# Mutating a nanobody against ribosomal protein uL13

The target is large ribosomal subunit protein uL13, from Bacteria candidate phyla.

Target sequence: MTKQKQKPRQTFKIDAKGRILGRLAVEIANILRGKNKVEYVPNLDVGDSVLIYNVKDIVFTGRKLLQKKYYRHSTYPGGLKIETLKDVFFKNPGKVLFKAVSGMIPDNKLKNHMLKRLIIFPGEYDGQ

Starting nanobody, numbered sequentially rather than by an antibody scheme: EVQLVESGGGLVQAGGSLRLSCVASGITVSDYPMAWYRQPPGNERDWVATIYDDLTSYADSVKGRFTVSRDNAKNTLYLQMNSLEPEDTATYYCWDQKHDIWGQGTLVTVSS

Nothing here was measured: all structures and outcomes are computed predictions.

## 1. Y52F+K98F

With Y52F+K98F, the binder is predicted to hold the target far more firmly than the starting design does. In CDR3, K98 hydrogen-bonds to target N112, whereas the new ring lies against target F98, N112, L115 and K116. In CDR2, F52 keeps target I119 but loses F121, and framework E44 gains a salt bridge to target K91.

Covering nonpolar surface with phenylalanine plausibly helps, though neither mutation can be credited alone. This variant becomes the incumbent, the design to build on and compare with.

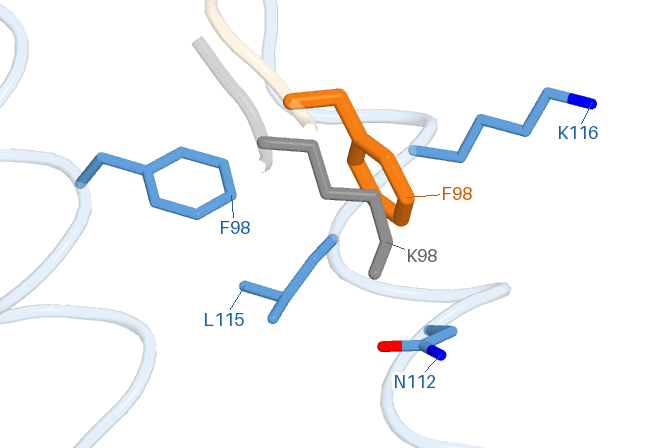
K98F beside target F98, N112, L115 and K116, with the old side chain gray, the new one orange and the target blue. Dashes in these pictures mark polar contacts in a single prediction; only those that persist from model to model count as bonds in the text.

## 2. W95S+F98N

The computed verdict on W95S+F98N is strongly detrimental. In CDR3, W95 rests against target N92, while the much smaller serine finds no lasting partner. Binder N98 reaches only target F98, and binder Q97 loses both target I120 and its hydrogen bond to the L118 backbone. Removing both rings may leave the loop poorly supported. The incumbent stays.

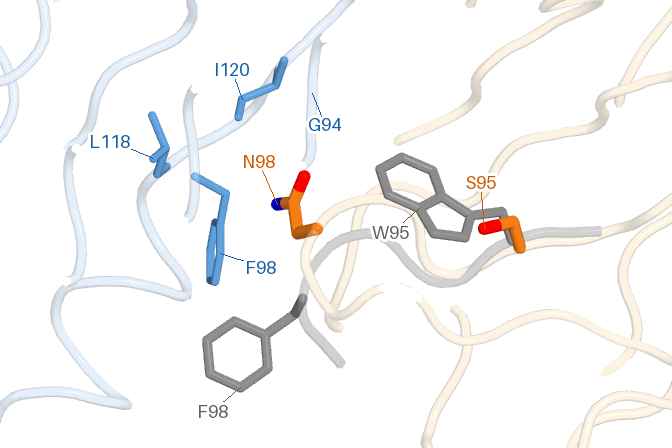
W95S+F98N near target G94, F98, L118 and I120, with the old binder laid onto the new pose.

## 3. T56Y+F98N

The change is T56Y+F98N, and the predicted hold is neither tighter nor looser. In CDR2, Y56 keeps the backbone hydrogen bond to target D126 and adds packing against D126 and G127. Binder N98 covers less surface than phenylalanine but hydrogen-bonds to the backbone of target L115, while binder D31 gains a salt bridge to target K116. These gains may offset the missing ring. Neither mutation is kept.

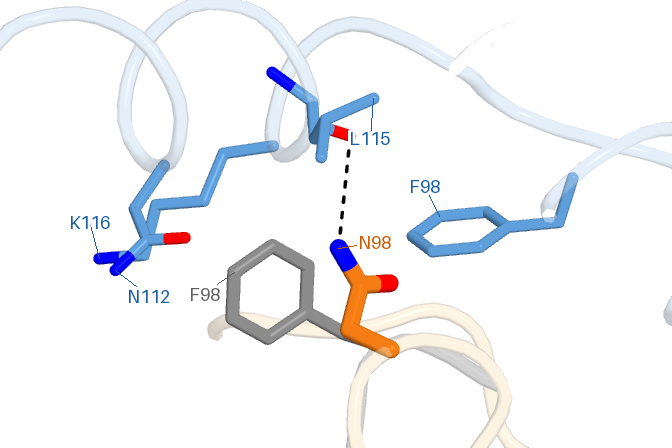
F98N among target F98, N112, L115 and K116.

## 4. Q97F+H99N

Against the incumbent, Q97F+H99N loses heavily on predicted affinity. In CDR3, Q97 touches target F98 and I120 and hydrogen-bonds to the backbone of L118 and I120, while binder H99 has no stable partner. The variant cannot be placed reliably, so its contacts are unknown. Q97F is the likelier culprit, since a phenyl ring cannot replace an amide's hydrogen bonds.

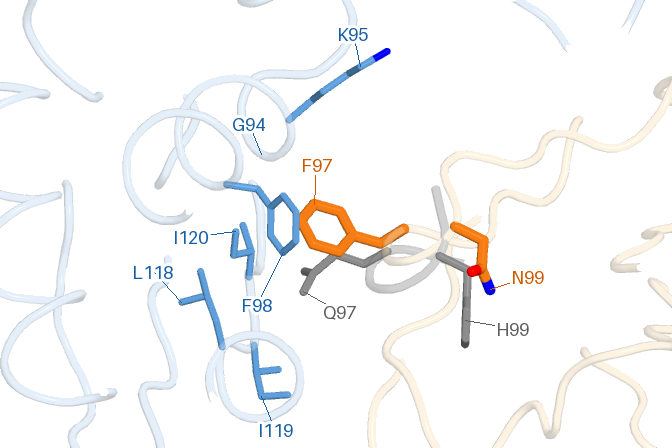
Q97F+H99N with target K95, F98, L118, I119 and I120.

## 5. Y32F+L55V

After Y32F+L55V, the binder is expected to hold on much more loosely than the incumbent. CDR1 position 32 touches target K116 with or without its hydroxyl. In CDR2, L55 spans target L51, F121, Y125, G127 and Q128, but valine reaches only F121 and Y125. The shorter side chain probably fits this largely hydrophobic patch less well, although Y32F may contribute.

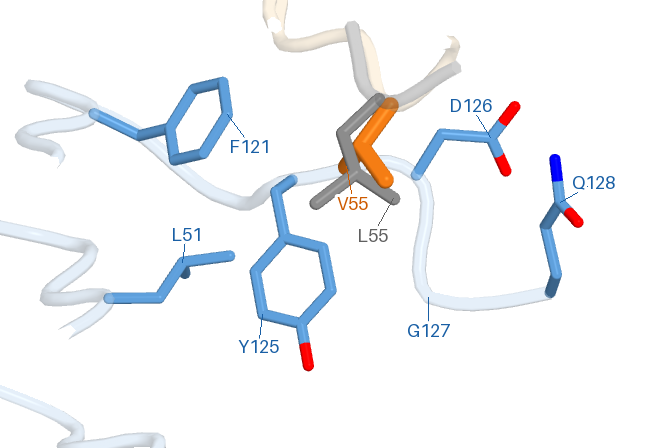
L55V beside target L51, F121, Y125, G127 and Q128.

## 6. F52N+S57V

With F52N+S57V, the modelled binder grips far less firmly. In CDR2, S57 lies against target F121 and Y125 and hydrogen-bonds to the E124 backbone. Valine has no hydroxyl and retains only Y125. Binder N52 still touches target I119 and adds a hydrogen bond to the K116 backbone.

The whole binder also shifts, breaking the links from its Y37 and E44 to target N92 and K91. New contacts, including binder D54 with target S49, apparently do not compensate.

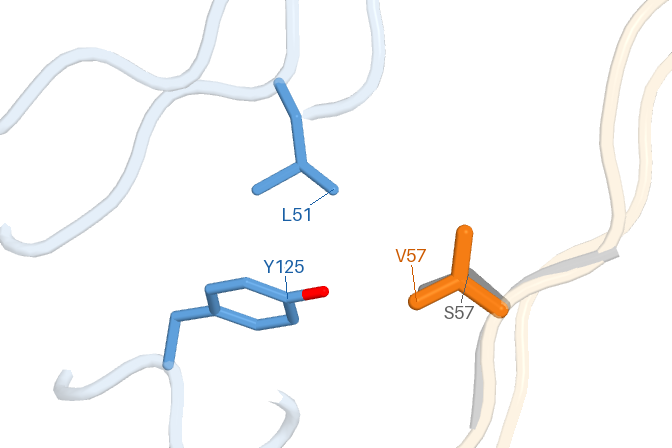
S57V near target L51 and Y125, with the old binder superimposed on the new pose.

## 7. D54N+F98Y

For D54N+F98Y, the predicted effect is inconsequential. CDR2 position 54 only grazes the target's tail, D126 to Q128, whether acid or amide. Binder Y98 keeps the packing against target N112, L115 and K116 and adds hydrogen bonding to N112, but loses target F98. That looks like an even trade of nonpolar for polar contact, and the incumbent stays.

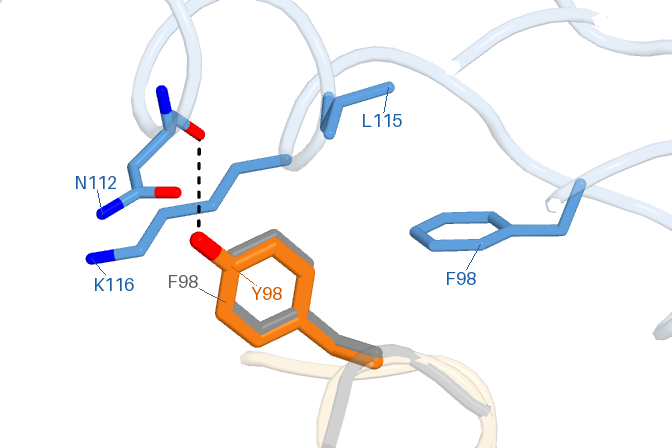
F98Y with target F98, N112, L115 and K116.

## 8. F52L+D100E

The change is F52L+D100E, and the computed hold is much looser. In the incumbent, F52 sits on target I119, and D100 in CDR3 both packs against target K95 and forms a salt bridge with it. The mutations preserve hydrophobicity and charge, so shape or reach may matter. With no dependable pose for the variant, contacts cannot settle which mutation is responsible.

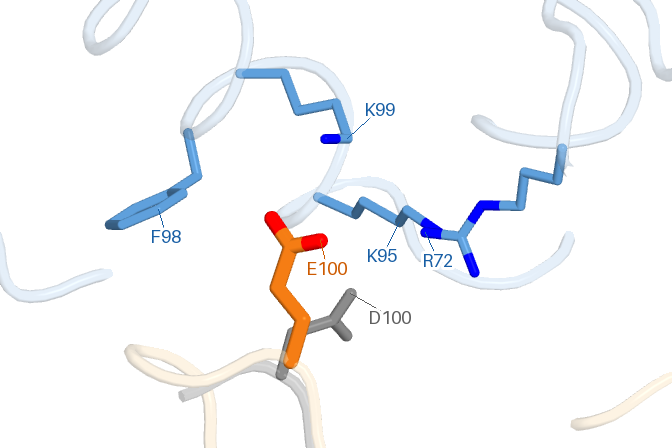
D100E near target R72, K95, F98 and K99.

## 9. D31S+Y32K

Against the incumbent, D31S+Y32K loses on predicted affinity. CDR1 position 31 has no steady partner before or after. Binder Y32 leans on target K116, which the new lysine hardly reaches, and binder Q97 loses its hydrogen bond to the target I120 backbone. A positive side chain is plausibly a poorer neighbor for that target lysine than an aromatic ring.

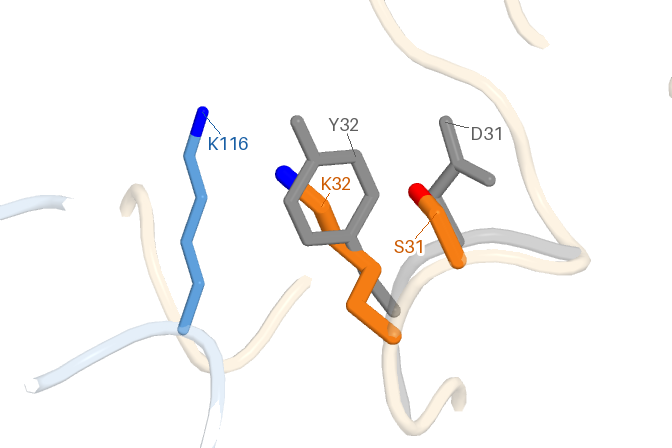
D31S+Y32K beside target K116.

## 10. L55F+S57E

After L55F+S57E, the binder is predicted to hold on far more loosely than the incumbent. Binder F55 leaves target F121 and Y125 and sits against T11, L51 and I119. Binder E57 loses serine's hydrogen bond and brings a negative charge close to target D126.

The backbone bond between binder T56 and target D126 is among the other losses, although binder K63 gains a salt bridge to D126. Both bulk and repulsion from the acidic tail could be at work.

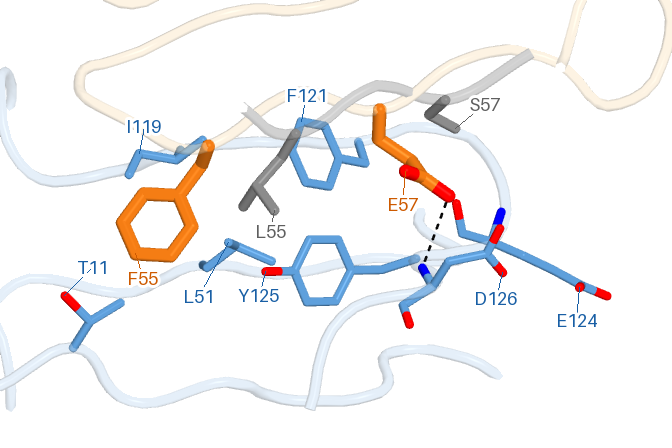
L55F+S57E among target T11, L51, I119, F121, E124, Y125 and D126.

## 11. D31E+D100Y

With D31E+D100Y, the expected grip is much weaker, and no trustworthy pose emerges. Binder D31 has no regular contact to lose, whereas tyrosine at 100 removes the charge that pairs with target K95. Losing that salt bridge is a reasonable suspicion. Variant 8 keeps the charge and also falls, however, so aspartate's compact shape may count too.

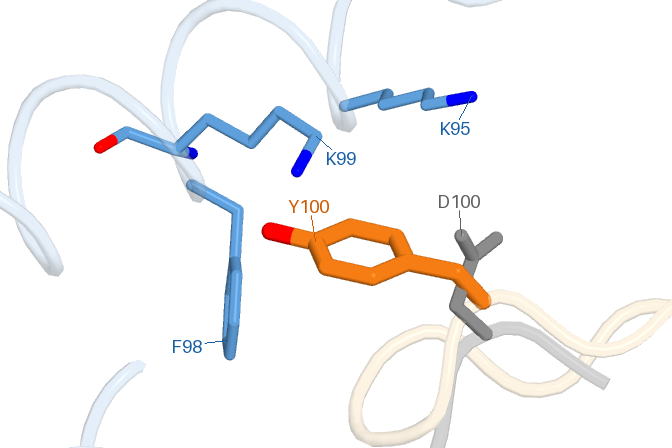
D100Y beside target K95, F98 and K99.

## 12. L55I+S57I

The modelled verdict on L55I+S57I is strongly detrimental. The variant's placement is too uncertain to read contacts from. Chemically, isoleucine at 55 moves a branch closer to the binder's backbone while staying hydrophobic. At 57 it adds bulk and removes the hydroxyl suited to bonding with the target E124 backbone, which seems the more disruptive change.

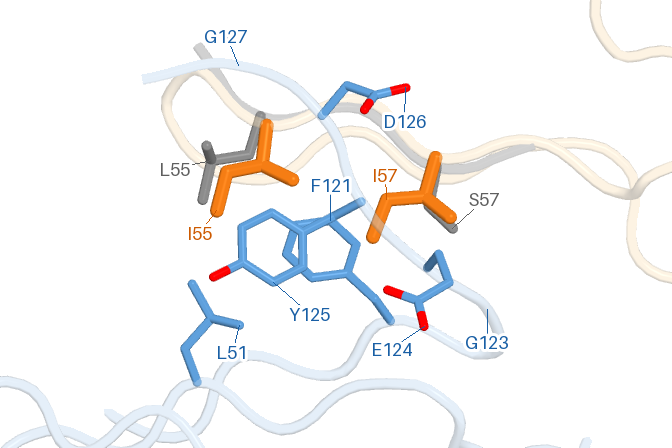
L55I+S57I laid onto the earlier design's pose, near target L51, F121, E124 and Y125.

## 13. T50A+L55I

The change is T50A+L55I, and the predicted hold is about the same. In CDR2, A50 touches target F121 as threonine does. Binder I55 gives up target G127 and Q128 but keeps L51, F121 and Y125, suggesting that the hydrophobic residues matter more than the tail's tip. Tolerance of L55I here also points to S57I as the main problem in variant 12. The incumbent stays.

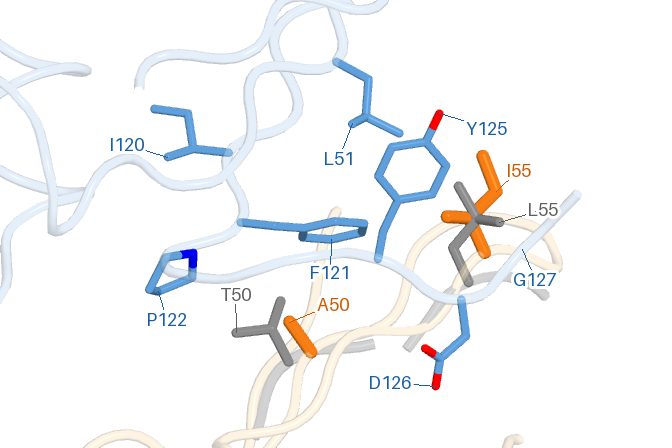
T50A+L55I with target L51, F121, Y125 and G127.

## 14. D31K+L55V

Against the incumbent, D31K+L55V loses by a wide margin on computed affinity. Binder position 31 remains without a lasting contact. V55 again reaches only target F121 and Y125, while binder T56 loses its backbone bond to target D126 and binder S57 comes off target Y125. Seeing L55V fare badly with a different companion mutation strengthens the case that valine is too short.

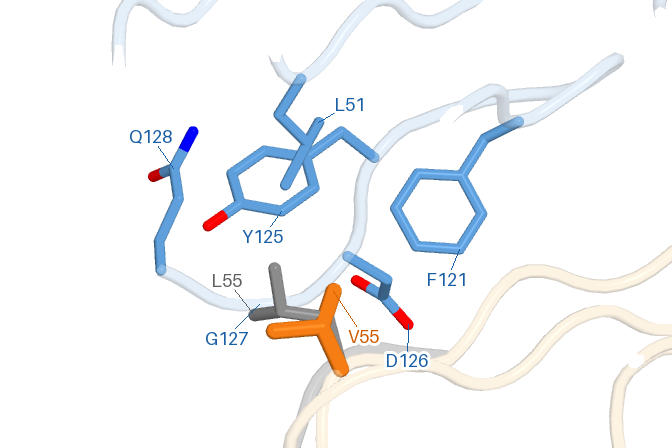
L55V near target L51, F121, Y125 and D126.

## 15. P33T+L55M

After P33T+L55M, the binder is predicted to hold on more tightly than the incumbent. Binder M55 touches the same target residues as leucine: L51, F121, Y125, G127 and Q128. In CDR1, P33 rests on target I119, whereas threonine only brushes L118 to I120.

The contacts do not explain the gain. Flexible methionine may settle better into the patch, or replacing proline may relax CDR1. Both mutations carry forward in the new incumbent.

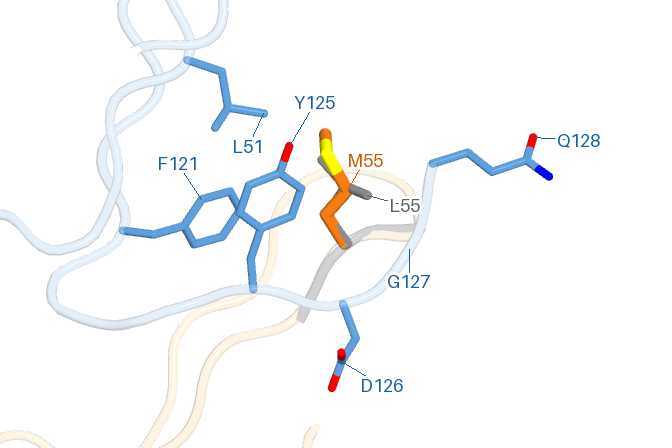
L55M among target L51, F121, Y125, G127 and Q128.

## 16. F52L+S57Y

With F52L+S57Y, the binder is expected to hold far less firmly, and it cannot be positioned with confidence. Tyrosine has a hydroxyl, but carries it on a long ring that is unlikely to reproduce serine's bond to the target E124 backbone. F52L changes the side chain facing target I119 and also appears in variant 8, so either mutation could be harmful.

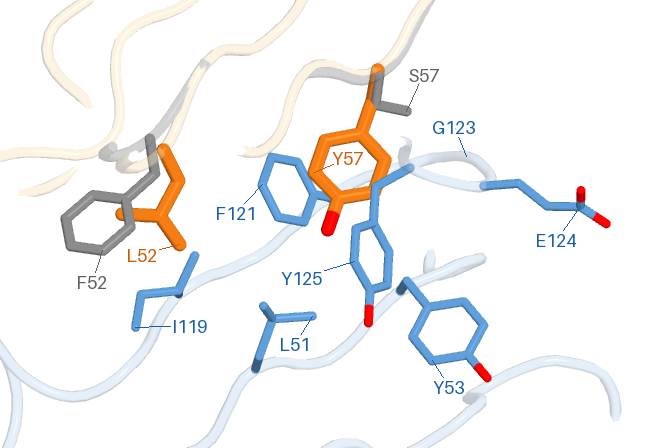
F52L+S57Y laid onto the earlier design's pose, near target I119, F121, E124 and Y125.

## 17. F98W+D100E

For F98W+D100E, the predicted verdict is strongly detrimental. Binder W98 retains target F98, L115 and K116 but loses N112. Binder E100 keeps the salt bridge to target K95 without aspartate's packing. Elsewhere, binder Y37 separates from target N92 and binder Q97 from target F98, though binder F52 gains target F121. The larger side chains may nudge nearby contacts apart.

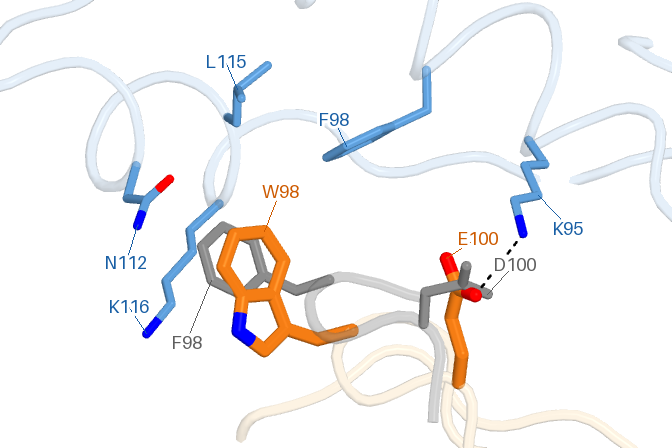
F98W+D100E beside target K95, F98, N112, L115 and K116.

## 18. F52M+F98S

The change is F52M+F98S, and the computed hold is essentially unchanged. Binder M52 still covers target I119, but S98 only skims target F98, L115 and K116, and binder M55 loses target L51, G127 and Q128. As in variant 3, binder D31 forms a salt bridge to target K116. That may compensate, though the contacts do not fully account for the tie. Neither mutation is kept.

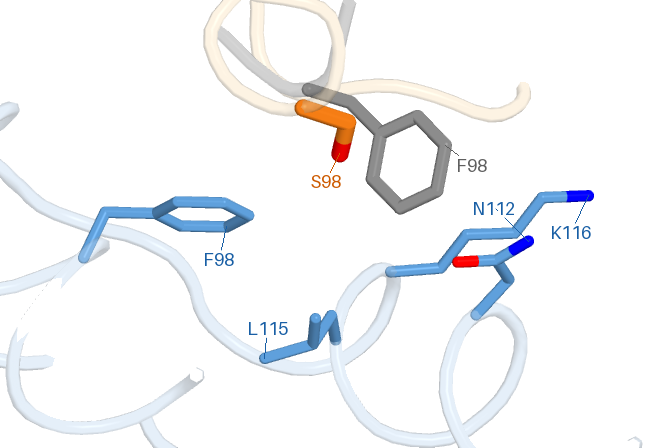
F98S near target F98, N112, L115 and K116.

## The final design and what uL13 wants

The best design is variant 15, carrying P33T+Y52F+L55M+K98F. It is predicted to bind far better than the start, with moderate confidence in the modelled interface.

Final sequence: EVQLVESGGGLVQAGGSLRLSCVASGITVSDYTMAWYRQPPGNERDWVATIFDDMTSYADSVKGRFTVSRDNAKNTLYLQMNSLEPEDTATYYCWDQFHDIWGQGTLVTVSS

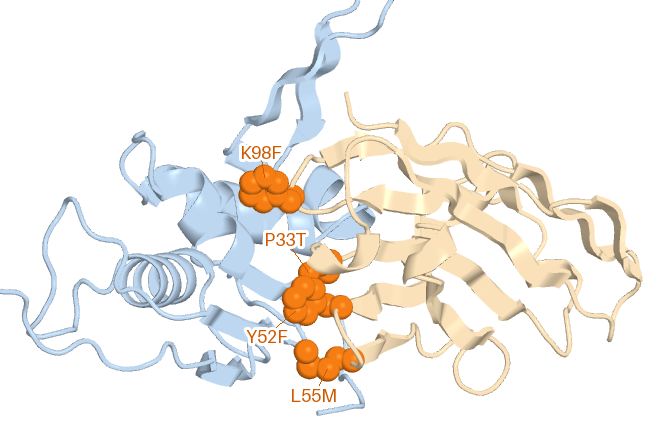
The final complex, with the target pale blue, the binder pale orange and side chains that differ from the start as orange spheres.

Because the mutations come in pairs, preferences at single positions are inferences. In CDR2, the predictions favor methionine, leucine or isoleucine at 55, against target F121 and Y125. They favor a small serine at 57, bonded to the target E124 backbone, and phenylalanine or methionine at 52, over target I119. Binder position 56 bonds to target D126 through its backbone and appears to accept a larger side chain.

In CDR3, they favor keeping W95 on target N92, Q97 bonded to the target L118 backbone, and D100 paired with target K95. The best design has phenylalanine at 98, but tyrosine, asparagine and serine all appear in ties, so a ring is not essential. Further support comes from binder Y32 on target K116, and from framework Y37, E44 and W47 on target N92, K91 and P122, respectively.

The predictions disfavor variants that shorten 55 to valine, put leucine at 52, or replace W95, Q97 or D100. Most consistently, they disfavor variants with a larger side chain in place of S57, whether hydrophobic, aromatic or acidic.